Nanobody edits against a DUF465 domain-containing protein

Target, a DUF465 domain-containing protein from Pseudomonadota: MQTEHLDHALEQEFAGHGQTIHNLKVSDPAFKSLLELNHQIWREIHNIENGVTAASDDYLTALRKQRLSILDDVARHISAAEQ

Starting nanobody: QVQLVESGGGSVQAGGSLRLSCAASGNIFNYRYAGWFRQAPGKEREGVAALIIGTDYTYYADSVKGRFTVSLDNAKNTVYLQMNSLKPEDTALYYCAAARSWYGDNRPTEEDVDYWGQGTQVTVSA

A model of the two together, with the target as the first chain:
Amino acid sequence: MQTEHLDHALEQEFAGHGQTIHNLKVSDPAFKSLLELNHQIWREIHNIENGVTAASDDYLTALRKQRLSILDDVARHISAAEQ
Amino acid sequence: QVQLVESGGGSVQAGGSLRLSCAASGNIFNYRYAGWFRQAPGKEREGVAALIIGTDYTYYADSVKGRFTVSLDNAKNTVYLQMNSLKPEDTALYYCAAARSWYGDNRPTEEDVDYWGQGTQVTVSA
Repeated sequence: MQTEHLDHALEQEFAGHGQTIHNLKVSDPAFKSLLELNHQIWREIHNIENGVTAASDDYLTALRKQRLSILDDVARHISAAEQ
Repeated sequence: QVQLVESGGGSVQAGGSLRLSCAASGNIFNYRYAGWFRQAPGKEREGVAALIIGTDYTYYADSVKGRFTVSLDNAKNTVYLQMNSLKPEDTALYYCAAARSWYGDNRPTEEDVDYWGQGTQVTVSA
């Protein structure tokens, strides 16, 4: 899976913030790490949902919650950078 | 770079309680998992308790279930291990651990850990 494709998908999720996301990714290693973790979790969820990886419903639910927590933190970084 | 600093270790008699703290530098949400390992003299390091960051999902080794509780304070970027009803068998060097990658859905393994603390000694006398 290409990193550029997932970066573009994330920019669509945060519509109107593409330039901020790009700037943060280049300048802020912590923000770049959050994006990488989002990608890893998204892949794991996708693999479980499509039957590639076996996991319990509780584990899948925990991954979905974890991803939402990371996206909240991404949103906080974007808001801080735009102020 | 992430630094993990443990505190709260010490000596206690059997049946007592201790609370370990692990202060993390940087944003704890840069990791998927945080938890605790321990190493008793002459033994391999073993996973004791872990949590999936941002969720209610926890893991405990069978030997500590019902006695130990792992938790995370997001505001303080700090992971805790509350240890109750301590036994001499709990004597070990306790390590805080954090991981960005996890390749199992259950048990933390030493190979998955990206960052270790220096460890804090817990000694439980009979």

The site is mostly helical, spanning target residues A30 to E44 and D58 to R76, with a loop at A55 and S56. In the starting design, the binder's CDR1 meets target L34, I41, E44, Y59, Q66, S69 and D73. CDR2 lies along target D58 to Q66, and CDR3 reaches target E36, L37 and Y59. Residues are numbered sequentially along each chain, not by an antibody scheme, and every edit is to the binder.

All structures and outcomes here are computed rather than measured, so real binding may differ.

Step 1. With G to E at position 54 (CDR2) and D to N at position 105 (CDR3), predicted binding is weaker than for the starting design. Binder G54 grazes target K65 and S69, and binder D105 rests against target Y59. The variant cannot be placed on the target with confidence, so its contacts are unknown and neither edit can be singled out.

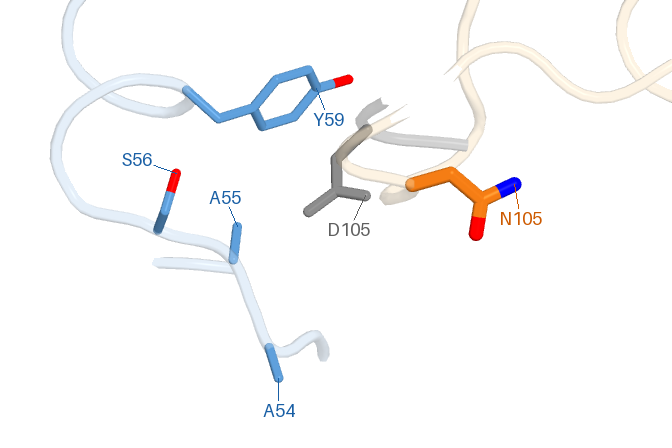
D to N at position 105 near target A55, S56 and Y59, with the old side chain gray, the new one orange and target residues blue. In every panel, a dashed line is a polar contact in that particular model; the text counts only contacts that most of the models share.

Step 2. The pairing of I to S at position 53 (CDR2) and S to Y at position 101 (CDR3) comes out behind in the prediction. Binder I53 hydrogen bonds to target Q66 through its backbone, while binder S101 only brushes target Q40. One edit removes hydrophobic bulk and the other adds a ring, but the modelled complex is too uncertain to show which matters.

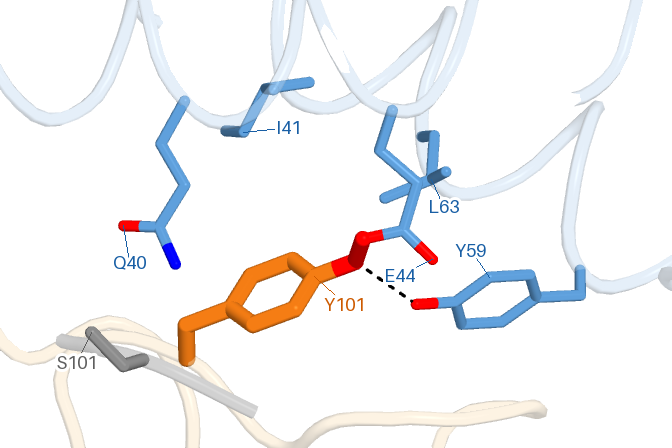
S to Y at position 101, with target Q40, I41, E44 and Y59.

Step 3. A variant with T to K at position 55 (CDR2) and G to R at position 104 (CDR3) is predicted to bind more weakly. Binder T55 sits against target A62, K65 and Q66, and binder G104 lies at the edge of target Y59. Long, positive side chains may crowd these places, and lysine could repel target K65, though there is no reliable arrangement to check. The starting design remains the best so far.

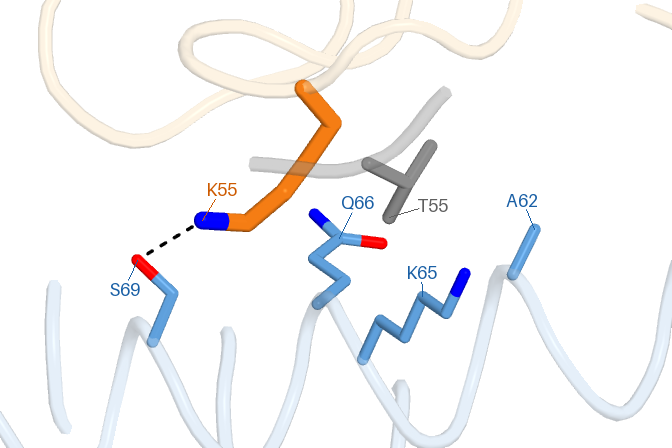
T to K at position 55, with target A62, K65 and Q66.

Step 4. After W to V at position 102 (CDR3), predicted binding is much stronger. Both side chains make only glancing contact with target E44, so the contacts do not explain the gain. The smaller valine may let the loop settle more easily. The edit is carried forward.

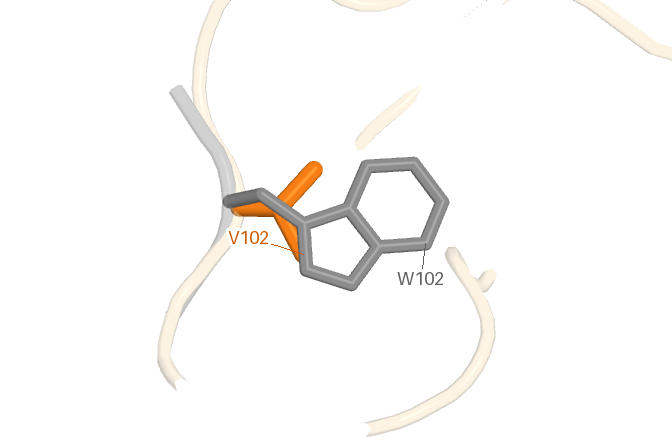
W to V at position 102, with no target residue close enough to draw.

Step 5. Combining F to R at position 29 (CDR1) with D to E at position 105 comes out ahead in the prediction. Binder F29 lies against target S69, whereas R29 forms a salt bridge with target D73, though close to the like charge of target R76. Binder N27 loses its hydrogen bond to that aspartate. The longer binder E105 keeps the aspartate's contacts with the backbone of target S56 and with Y59, and adds packing and a hydrogen bond at the S56 side chain. Either edit could account for the gain, and both are kept.

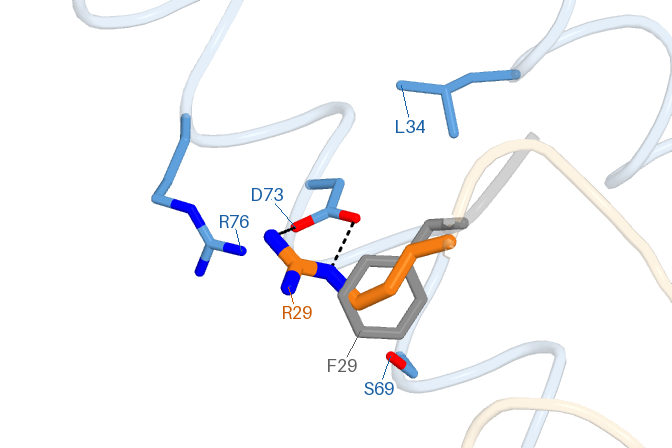
F to R at position 29, with target S69, D73 and R76.

Step 6. With I to L at position 28 and R to N at position 32, both in CDR1, the design is predicted to bind more weakly than the best so far. Position 28 has no lasting target contact either way. Binder R32 packs against target L37, forms a salt bridge with E44 and hydrogen bonds to Y59 and Q66. The short, neutral asparagine retains only hydrogen bonding to target Q66, making it the likelier cause, even as binder V102 gains contact with target I41.

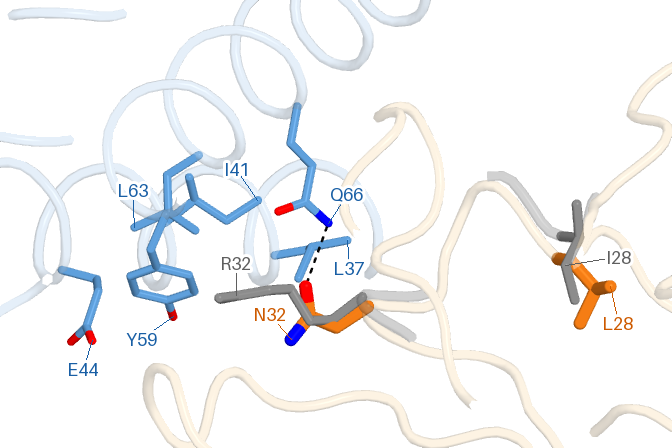
R to N at position 32 and I to L at position 28, with target L37, E44, Y59 and Q66.

Step 7. On its own, R to N at position 32 makes predicted binding much weaker. Binder N32 holds on to target L37 and Q66, and binder V102 again meets target I41, but the links to target E44 and Y59 are gone. Arginine's reach and charge appear to be what this position needs.

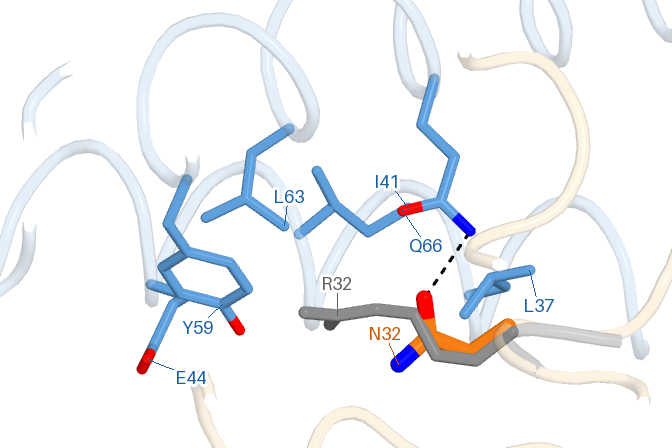
R to N at position 32, with target L37, E44, Y59 and Q66.

Step 8. The edit I to N at position 52 (CDR2) comes out far behind in the prediction. Binder I52 packs against target Y59 and Q66, while asparagine offers a hydrogen bond to Y59 instead. Target Q66 also loses its hydrogen bonds with binder R32 and its packing with binder T55. New contacts from binder Y57 to the backbone of target Y59, and from binder Y103 to target Q40, do not compensate.

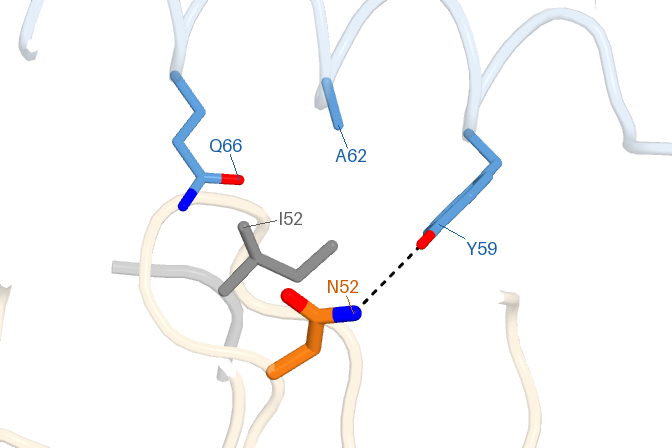
I to N at position 52, with target Y59, A62 and Q66.

Step 9. With I to Q at position 52, the design is predicted to bind much more weakly. The longer amide also trades packing for a hydrogen bond to target Y59, and binder R32 loses a hydrogen bond to target Q66. Both amides fare badly, which suggests that a hydrophobic side chain here covers the tyrosine and helps organize the contacts around target Q66.

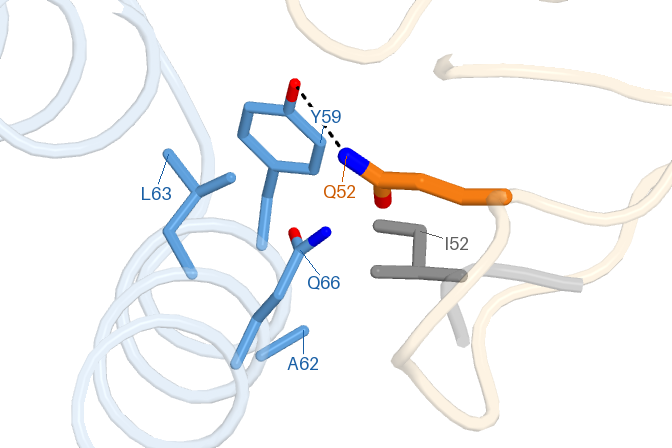
I to Q at position 52, with target Y59, A62 and Q66.

Step 10. Predicted binding is stronger with A to I at position 99 and Y to R at position 103, both in CDR3. Neither position touches the target consistently, before or after, but binder R32 gains packing against target Q66. The effect may be indirect, through the shape of the loop, and cannot be assigned to either edit. This becomes the best design so far.

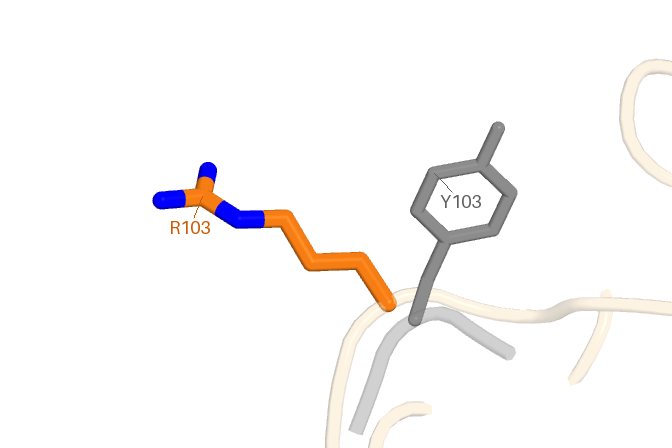
Y to R at position 103, with no target residue close enough to draw.

Step 11. In this new background, R to N at position 32 comes out behind in the prediction. Asparagine keeps packing on target L37 and hydrogen bonds to Q66, but gives up arginine's salt bridge to E44, hydrogen bond to Q40 and packing on I41 and Q66. Binder R100 also loses its hydrogen bond to target S33. Binder V102 picks up target Q40 and I41, apparently without replacing what the arginine supplies.

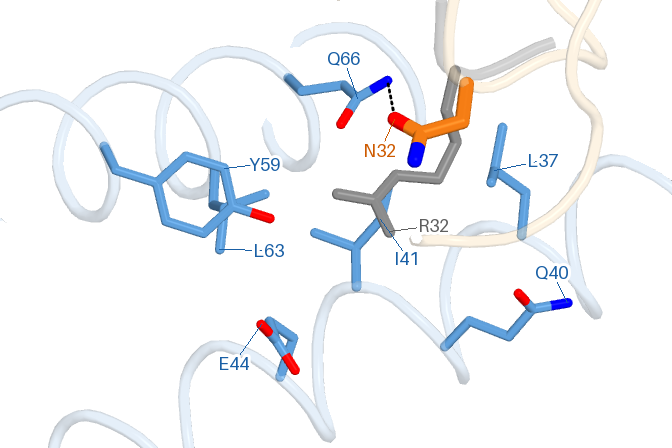
R to N at position 32, with target L37, Q40, I41, E44 and Q66.

Step 12. For Y to F at position 31 (CDR1) together with R to N at position 32, predicted binding is weaker. With or without its hydroxyl, the ring at position 31 only skims target L37 and Q66. The contacts of binder N32 and V102 match those in step 11, so the missing arginine probably explains this loss too.

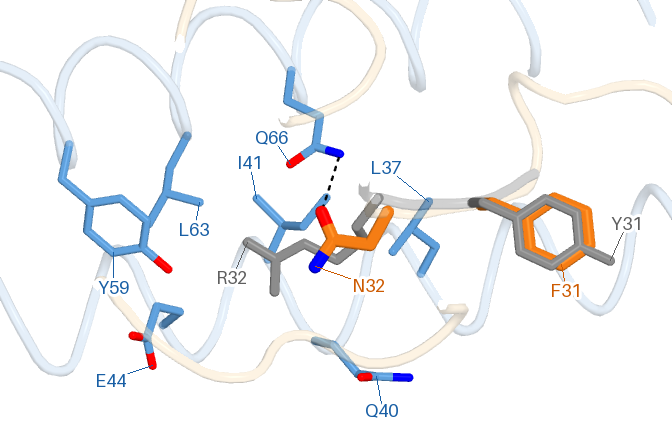
R to N at position 32 and Y to F at position 31, with target L37, E44 and Q66.

Step 13. The design with N to M at position 30 (CDR1) and T to M at position 55 is predicted to bind much more weakly. Binder N30 lies against target L34, and binder T55 against target A62, K65 and Q66. The variant has no dependable placement on the target. As in step 3, a longer residue at position 55 may fit poorly, but both steps include another edit.

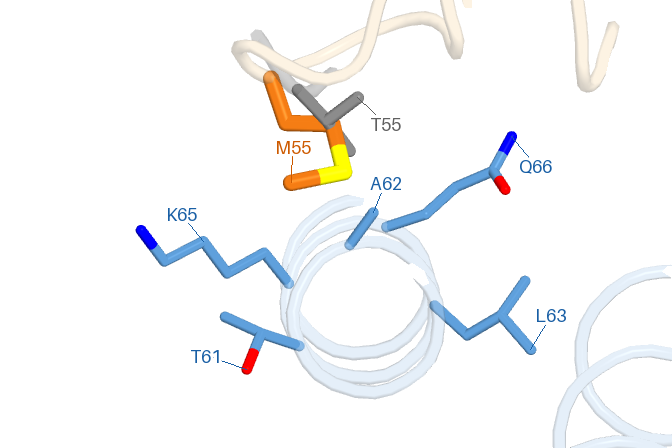
T to M at position 55, with target A62, K65 and Q66.

Step 14. With I to L at position 53 and S to G at position 101, predicted binding is about the same. Leucine preserves the backbone hydrogen bond to target Q66, a contact that needs no particular side chain, and position 101 stays at the fringe of target Q40. Binder R32 exchanges packing on target Q66 for a hydrogen bond to target Y59. The edits are not kept.

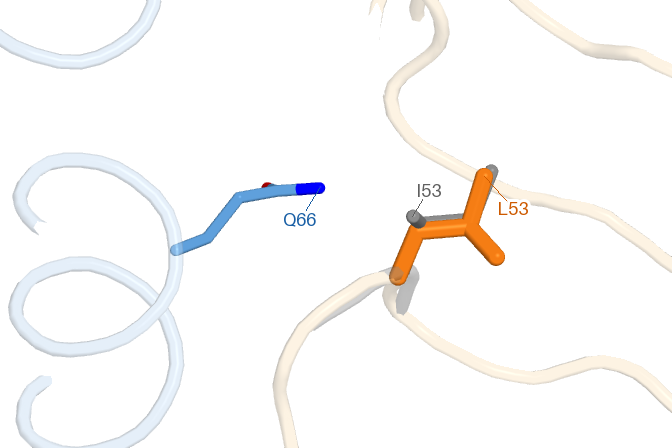
I to L at position 53, with target Q66.

Step 15. The edit E to P at position 110 (CDR3) comes out level in the prediction. Neither residue has a stable target contact, which may be why losing the charge and stiffening the backbone matter little. The best design so far is unchanged.

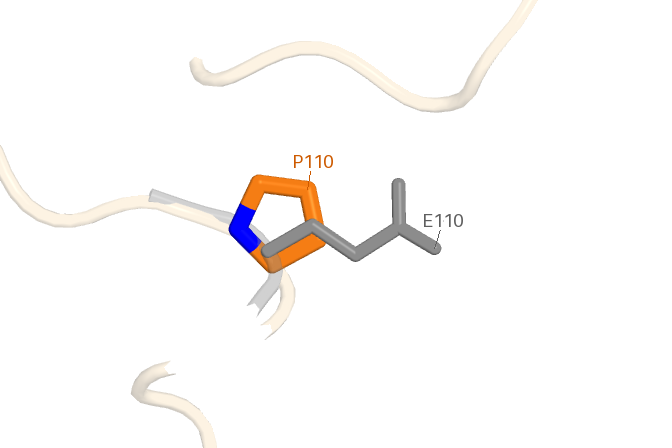
E to P at position 110, with no target residue close enough to draw.

Step 16. Predicted binding is much weaker with Y to W at position 57 (CDR2) and G to F at position 104. Tryptophan keeps tyrosine's packing on target Y59 and A62 but loses D58. Binder G104 hydrogen bonds through its backbone to target Y59, whereas F104 makes no sustained contact. Binder Y33 gains a hydrogen bond to target Y59, and binder E105 reaches target A55, yet added bulk at either edited position may outweigh these.

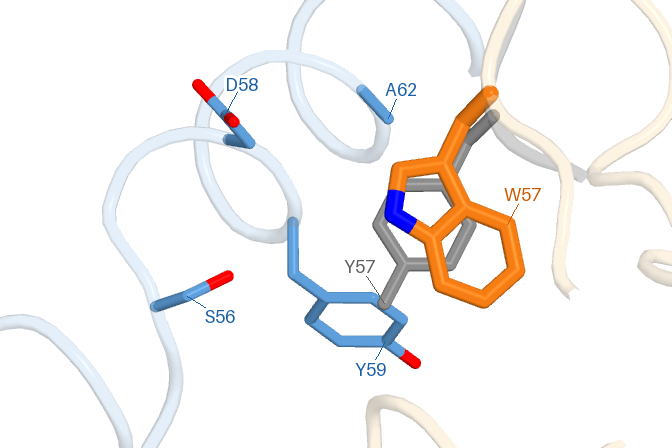
Y to W at position 57, with target D58, Y59 and A62.

Step 17. Together, G to L at position 54 and G to E at position 104 come out far behind in the prediction. Binder L54 packs against target S69, where glycine only grazes K65, but binder E104 loses the backbone bond to target Y59. Binder R32 slips from packing on target Q66, and hydrogen bonds from binder R100 to target S33 and from binder E105 to the target S56 backbone disappear. New hydrogen bonds link binder Y31 to target Q66 and binder R32 to target Y59. Either glycine may permit a close fit or a backbone shape that larger residues disturb.

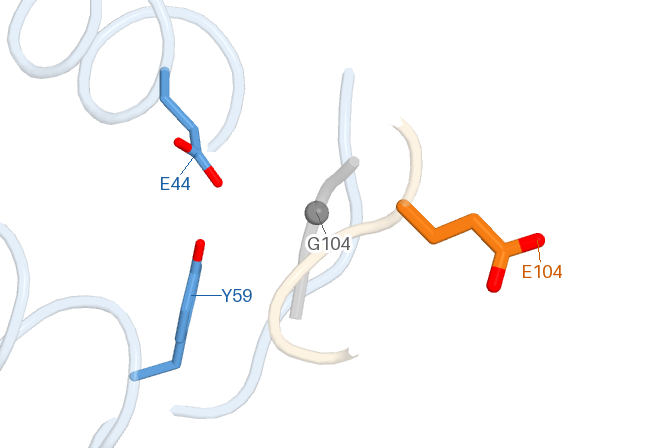
G to E at position 104, with target E44 and Y59.

Step 18. After R to P at position 107 (CDR3), predicted binding is essentially unchanged. Neither residue engages the target steadily. Binder R100 gains a backbone hydrogen bond to target Q40, while binder R32 loses packing on target Q66. The edit is not kept.

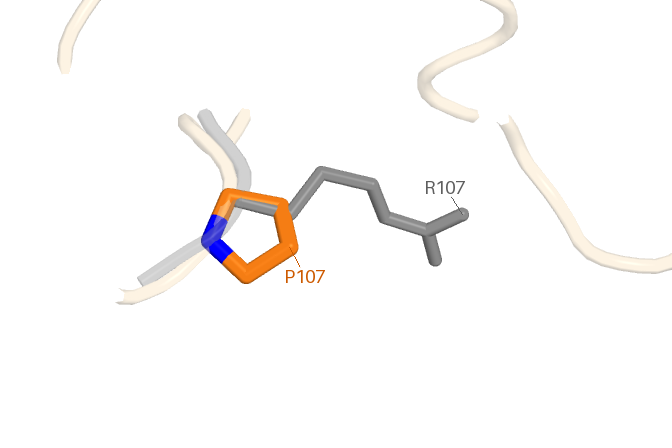
R to P at position 107, with no target residue close enough to draw.

The best design overall is that of step 10, carrying R29, I99, V102, R103 and E105. It is predicted to bind much more tightly than the starting design, with a confidently modelled interface.

Final nanobody: QVQLVESGGGSVQAGGSLRLSCAASGNIRNYRYAGWFRQAPGKEREGVAALIIGTDYTYYADSVKGRFTVSLDNAKNTVYLQMNSLKPEDTALYYCAAIRSVRGENRPTEEDVDYWGQGTQVTVSA

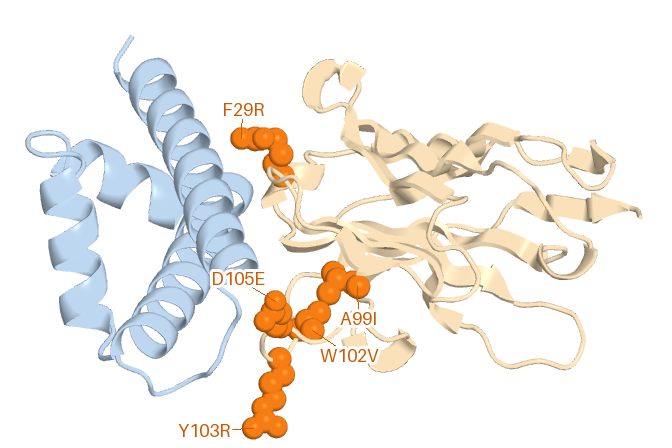
The whole final complex, with the target pale blue, the binder pale orange and side chains that differ from the start as orange spheres.

The predictions favor a binder that surrounds target Y59 and Q66 and pairs with nearby acidic residues. Single edits support a long, positive arginine at binder position 32, reaching target E44, and a hydrophobic isoleucine at 52, covering target Y59 and Q66. They also favor valine over tryptophan at 102, for reasons the contacts leave open.

The rest of the modelled interface pairs binder R29 with target D73, binder R100 with target E36, and binder E105 with target S56 and Y59. Binder N30, T55 and Y57 supply packing, and the backbones of binder residues 53 and 104 hydrogen bond to target Q66 and Y59, respectively. Binder I99 and R103 are favored as a pair, without steady contact of their own.

The predictions argue most clearly against asparagine at binder position 32 and either amide at 52. They also discourage enlarging binder G54, T55 or G104, although each is changed only alongside another edit. Proline at binder position 107 or 110 appears tolerated but brings no predicted gain.